Interface chemistry of a minibinder against a bacterial DUF302 protein

The starting design is a helical minibinder of 71 residues, modelled against a bacterial DUF302 domain-containing protein.

Target: MKSIRAYDYVNHPYSRVKAALSRDAETIFREATQRAGDRMREVVSELHVNIGGIEVGTDVTIESQVLEDRPKSPGLSPILVLGLEWKSAHLPALFPVMHGKLSVYPLTPSETQLDFSGTYDKPLGVLGDAIDAVVGRRIAEASVDRFVKDIAAYLRKELGKEQVG

Starting binder: SDPERDRIKALLRAGDYRGFLEAARRFLRRNPNEDNFRALPSEDELARMPPKDRMAFGRILLEAQEAYAAQ

Computed backbone of the complex, before any changes:
Amino acid sequence: MKSIRAYDYVNHPYSRVKAALSRDAETIFREATQRAGDRMREVVSELHVNIGGIEVGTDVTIESQVLEDRPKSPGLSPILVLGLEWKSAHLPALFPVMHGKLSVYPLTPSETQLDFSGTYDKPLGVLGDAIDAVVGRRIAEASVDRFVKDIAAYLRKELGKEQVG
Amino acid sequence: SDPERDRIKALLRAGDYRGFLEAARRFLRRNPNEDNFRALPSEDELARMPPKDRMAFGRILLEAQEAYAAQ
Repeated sequence: MKSIRAYDYVNHPYSRVKAALSRDAETIFREATQRAGDRMREVVSELHVNIGGIEVGTDVTIESQVLEDRPKSPGLSPILVLGLEWKSAHLPALFPVMHGKLSVYPLTPSETQLDFSGTYDKPLGVLGDAIDAVVGRRIAEASVDRFVKDIAAYLRKELGKEQVG
Repeated sequence: SDPERDRIKALLRAGDYRGFLEAARRFLRRNPNEDNFRALPSEDELARMPPKDRMAFGRILLEAQEAYAAQ
């Protein structure tokens, strides 16, 4: 079992980031999943991976659930932990990671970290058995990195609108 | 004052961020309490760190706080 971590941060306070993420979670995760799938296909093409004409990273849905929502208290930073579960309509599963967590917490009073962790065994489902392990990890890492960066980009855009005036 | 904490802060003042992160991780793991969480680093010190090092410290602090909360 191999782990994947990816992180980014946004220059907005935790309370603002948490509110935006909680409000727009379904849209944010759906779009970030689509972008991760796009990145996956891009990397597959760049590395000339033979997938027999199968289109990877499509028809993938994501569900999220709050695993922890700890408020600020003496000696403890607040944290929001979201469990993330991807589901593929196709057999085999054609997305690199099927389970993960997104931890959201402050870095400074004006900065918030997005900290993703997940695990993978076969990053392209059963197709992963036919793909070199180094290539498979590159695909999974690129997809997850895009996922987190797209979430951060959404938050920067939405919270940037609120700073006008 | 705690001499180990003072030594760790000297690393931060010297700009030795790798040394700071390694020492802070060990110290906060061993001494997970409110005073140490607040003191290492101070808000101003944290803001002066490069973003990469701030992000690494954020993970260190979270780990120490989780250990503290589990007591």

The binder's fifth helix lies across the target's strands, from Tyr9 to Tyr105 and Ile79, and reaches the loop spanning Pro74 to Ser77. Its third helix also meets that loop, while its fourth rests by target Thr108 and Pro109. All structures and outcomes here are computed, and none is experimentally confirmed. Each round makes swaps in the binder and compares the variant with the incumbent, the best design so far.

(1) Glutamate 43 to glycine, glutamine 65 to leucine and tyrosine 68 to alanine give a large predicted loss. The variant cannot be placed reliably. The original residues touch target Pro109, Ser77 and Leu76, and leucine cannot reproduce Gln65's hydrogen bonds to Ser77, though any of the swaps may be responsible.

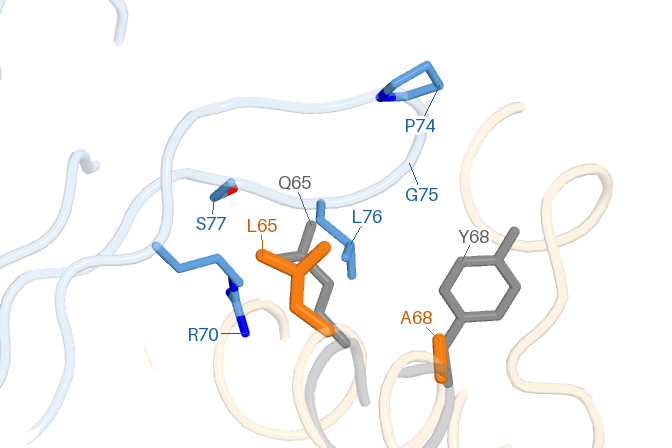
Glutamine 65 to leucine and tyrosine 68 to alanine, overlaid near target Leu76 and Ser77, with old side chains gray, new ones orange and target residues blue. These views use one predicted model apiece and draw its polar contacts as dashes; only those that persist from model to model count as bonds in the text.

(2) With leucine 28 to phenylalanine and alanine 70 to arginine, computed binding goes down. Neither position touches the target consistently before or after, so contacts leave this unexplained.

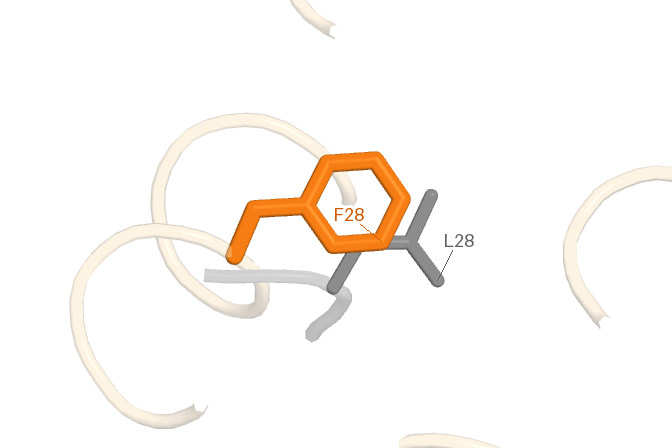
Leucine 28 to phenylalanine, with no target residue close enough to draw.

(3) Arginine 5 to leucine, lysine 9 to arginine and methionine 55 to isoleucine make predicted binding much weaker. The pose becomes uncertain. Only Met55 has steady contacts, lying against target Tyr7, Asp8, Tyr9 and Gln113, with a backbone hydrogen bond to the last. Branched isoleucine may fit poorly where flexible methionine can adapt.

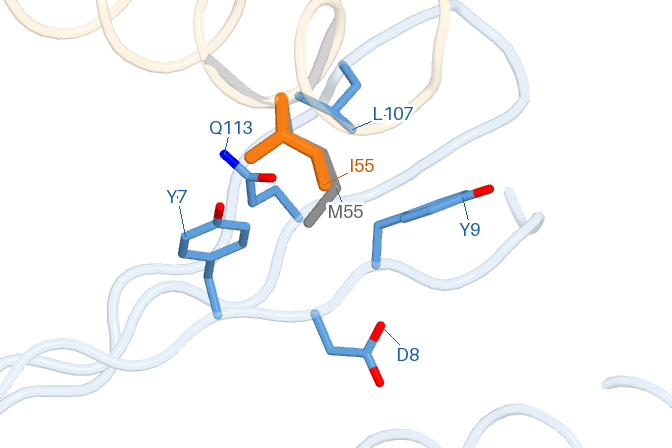
Methionine 55 to isoleucine, overlaid near target Tyr7, Tyr9 and Gln113.

(4) The variant with glutamate 43 to alanine and glutamine 65 to glutamate underperforms badly in silico. No dependable pose emerges. Alanine offers target Pro109 less surface, while glutamate keeps glutamine's shape but cannot donate a side-chain hydrogen bond, which the backbone at target Ser77 may need.

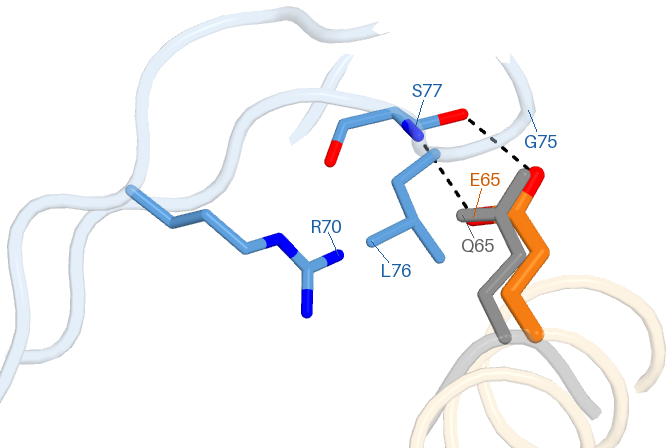
Glutamine 65 to glutamate, near target Arg70, Leu76 and Ser77.

(5) Methionine 55 to leucine with glutamine 65 to alanine is expected to give a far weaker binder. Its placement is unresolved. Both ends of the fifth helix's contact surface change, with a branched side chain by target Tyr7 and Tyr9 and no amide for Ser77.

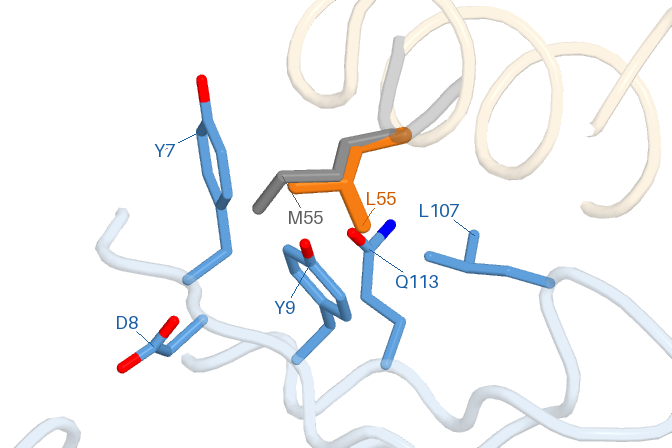
Methionine 55 to leucine, overlaid near target Tyr7, Tyr9 and Gln113.

(6) After leucine 62 to valine and glutamine 65 to histidine, computed binding drops sharply. The position of the binder is again uncertain. Valine has less reach toward target Ile79 and Tyr105, and histidine's rigid ring may not reproduce the amide's bonds to Ser77.

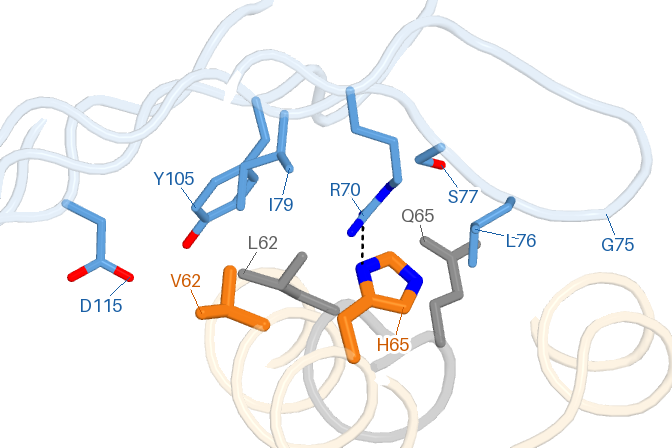
Leucine 62 to valine and glutamine 65 to histidine, near target Ser77, Ile79 and Tyr105.

(7) Leucine 46 to isoleucine and proline 51 to glutamate bring a predicted loss. No reliable complex results. Leu46 rests on target Thr108 and Pro51 on Tyr9, so either the altered branching or the exchange of a compact ring for a charge could disturb the packing.

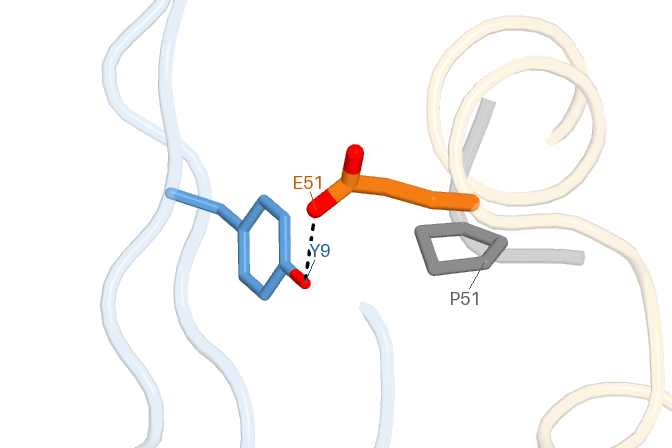
Proline 51 to glutamate, beside target Tyr9.

(8) With alanine 47 to leucine and leucine 62 to valine, predicted binding is stronger, and this variant becomes the incumbent. Leu47 reaches target Thr108, where alanine had no steady contact, and Val62 keeps Tyr105 while giving up Ile79. Binder Glu63 gains a salt bridge with target Arg5, although binder Glu66 now lies near the like-charged Glu68. Neither swap can be credited alone, but the tolerance of valine points toward histidine as the difficulty in round 6.

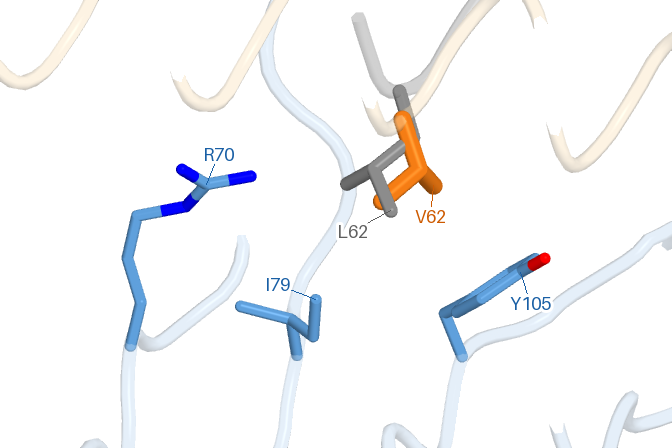
Leucine 62 to valine, near target Arg70, Ile79 and Tyr105.

(9) Glutamate 34 to proline, glutamate 43 to aspartate and alanine 69 to leucine yield a predicted gain, and all are carried forward. Pro34 and Asp43 preserve contacts with target Gly75 and Pro109. Leu69 lies against target Arg70, which alanine only grazes, and the added nonpolar contact may contribute. Meanwhile, binder Arg59 stops packing against target Arg5, and binder Tyr68 leaves Leu76.

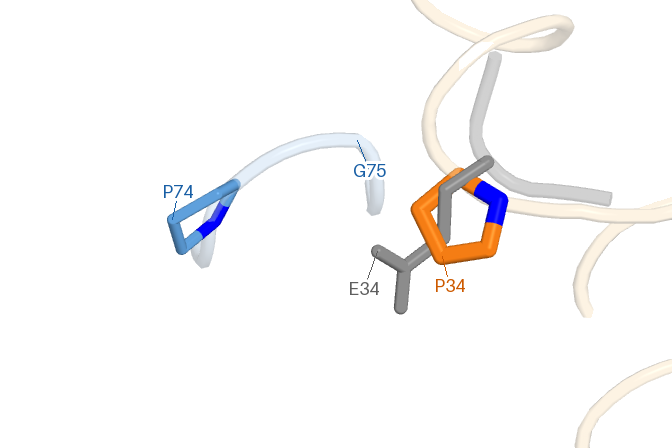
Glutamate 34 to proline, beside target Pro74 and Gly75.

(10) Phenylalanine 37 to serine and glutamine 65 to asparagine produce a large predicted loss. The variant has no trustworthy pose. In the incumbent, Phe37 covers target Gly75 and Leu76, while Gln65 hydrogen-bonds to Arg70, Ser77 and the backbone of Gly75 and Ser77. Serine removes the aromatic surface, and asparagine may be too short for that network.

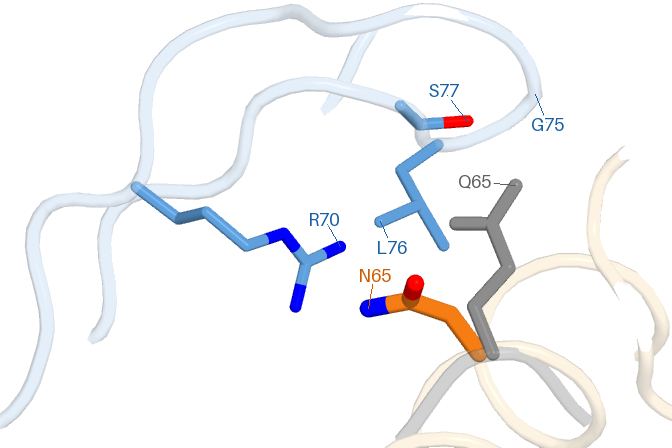
Glutamine 65 to asparagine, overlaid near target Arg70, Gly75 and Ser77.

(11) The design with isoleucine 8 to threonine and phenylalanine 57 to tyrosine outperforms the incumbent in silico and replaces it. Neither position has a steady target contact in either design, so the interface offers no direct explanation.

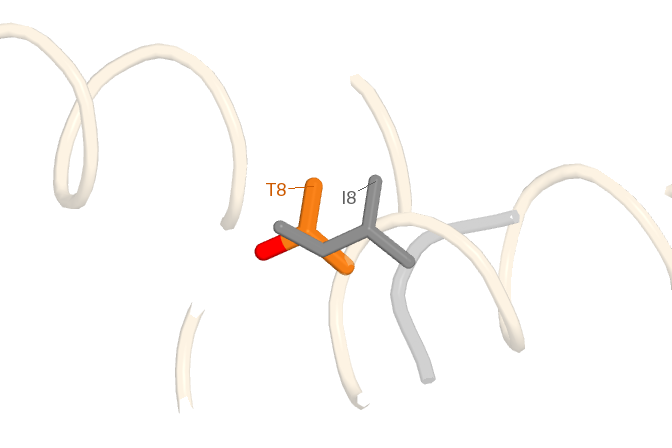
Isoleucine 8 to threonine, with no target residue within the view.

(12) Arginine 38 to lysine, leucine 46 to phenylalanine and arginine 59 to tyrosine send computed binding far down. The pose is indeterminate. Arg38 touches target Gly75, Leu46 skims Leu107 and Thr108, and Arg59 lies on Tyr7. Removing the like charge near target Arg5 does not rescue the variant, and the new rings may crowd the interface.

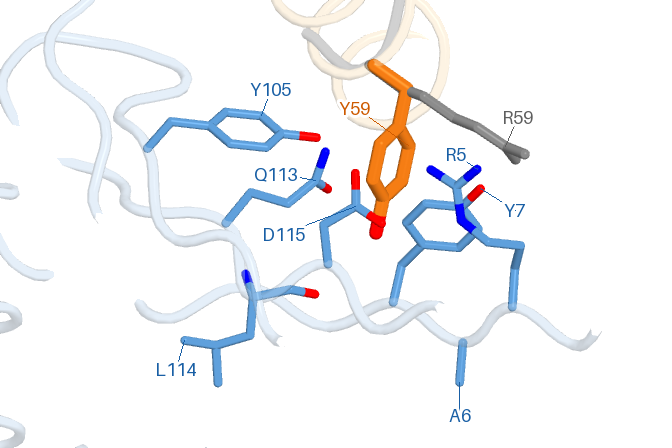
Arginine 59 to tyrosine, overlaid near target Arg5, Tyr7 and Tyr105.

(13) Aspartate 43 to glycine with methionine 55 to valine is expected to make a much weaker binder. No pose is well supported. Glycine leaves no side chain for target Pro109, and valine, like the other branched replacements, may be unable to follow methionine's path between Tyr7, Tyr9 and Gln113.

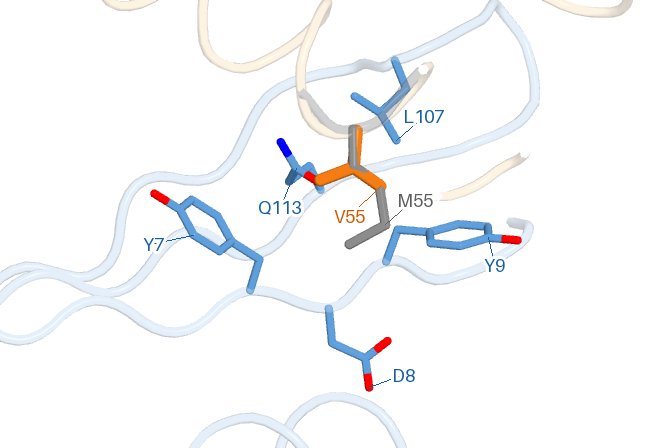
Methionine 55 to valine, overlaid near target Tyr7, Tyr9 and Gln113.

(14) For arginine 38 to lysine and glutamine 65 to histidine, predicted binding is far weaker. The binder's location is doubtful. Both original residues meet target Gly75, and both swaps have appeared in earlier losses, so their effects cannot be separated.

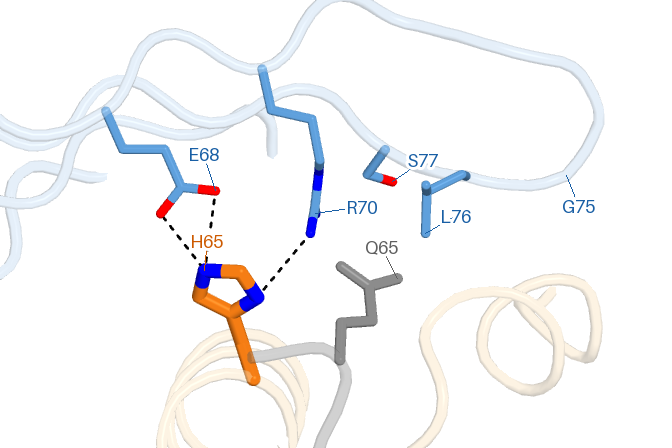
Glutamine 65 to histidine, near target Arg70, Gly75 and Ser77.

(15) Proline 34 to glutamine, arginine 59 to isoleucine and glutamate 66 to aspartate give a steep predicted loss. The binder adopts a different pose, with Gln34 on target Met1, Ile59 on Leu67, and Asp66 bonding to Lys101 and Ser117. These contacts apparently do not compensate for the old arrangement, including Arg59 on target Tyr7 and Glu66's salt bridge with Arg70.

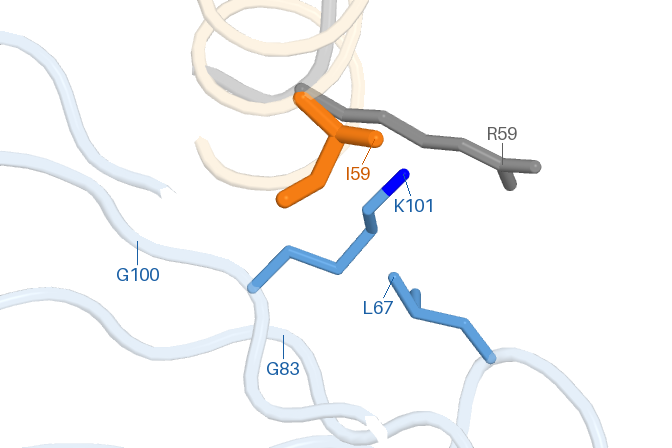
Arginine 59 to isoleucine, overlaid near target Leu67 and Lys101.

(16) With proline 34 to serine and glutamine 65 to arginine, the variant greatly underperforms in silico. Ser34 loses steady contact with target Gly75. Arg65 still touches Leu76 but forfeits the hydrogen bonds and brings a positive charge near target Arg70, a likely source of repulsion.

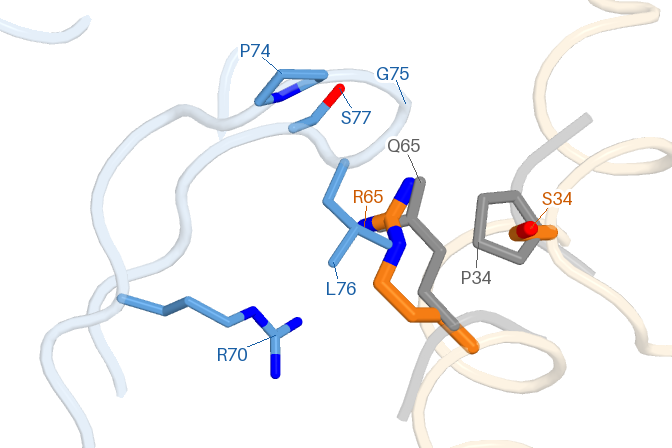
Proline 34 to serine and glutamine 65 to arginine, near target Arg70, Gly75 and Leu76.

(17) Phenylalanine 37 to tryptophan and arginine 59 to aspartate lower computed binding greatly. No reliable placement is found. Tryptophan may be too bulky against target Gly75 and Leu76. Aspartate could complement target Arg5, but lacks the long chain that arginine lays on Tyr7.

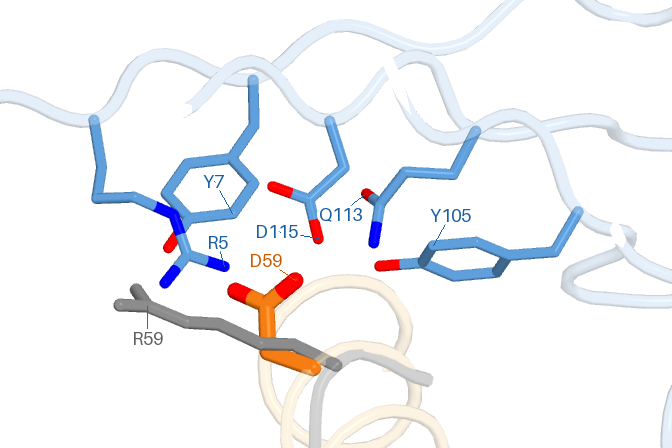
Arginine 59 to aspartate, overlaid near target Arg5, Tyr7 and Asp115.

The best design is the incumbent from round 11, which combines the swaps of rounds 8, 9 and 11. Its interface is modelled with confidence, and its predicted binding is far stronger than that of the starting design.

Final binder: SDPERDRTKALLRAGDYRGFLEAARRFLRRNPNPDNFRALPSDDELLRMPPKDRMAYGRILVEAQEAYLAQ

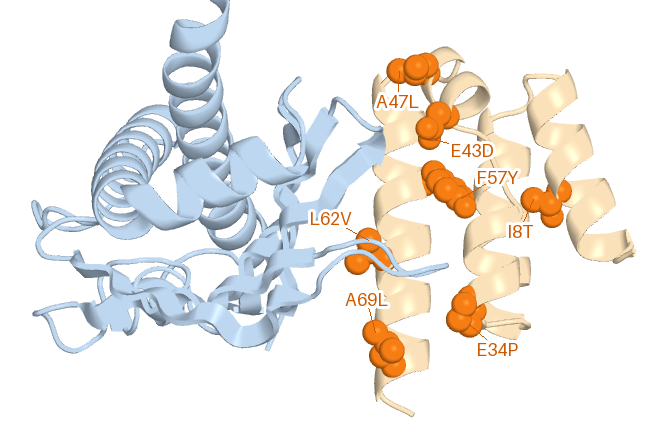
The final complex, with the target pale blue, the binder pale orange and side chains that differ from the start as orange spheres.

The predictions favor a binder anchored at both ends of its fifth helix: flexible Met55 against target Tyr7, Tyr9 and Gln113, and Gln65, a neutral amide long enough to bond with Arg70, Gly75 and Ser77. Every variant replacing either suffers a large predicted loss, although always alongside other swaps. Around these anchors, they favor nonpolar packing by Pro34 and Phe37 on the target's Gly75 loop, Leu47 on Thr108, Pro51 on Tyr9, Val62 on Tyr105 and Leu69 on Arg70, with Asp43 against Pro109. Binder Arg54, Glu63 and Glu66 supply charges complementary to target Glu111, Arg5 and Arg70.

The same predictions argue against branched residues at binder position 55, any tested replacement at 65, glycine at 43, and much smaller or larger side chains at 37. They also favor keeping Arg38 by target Gly75 and Arg59 on Tyr7, even though the latter sits near a like charge.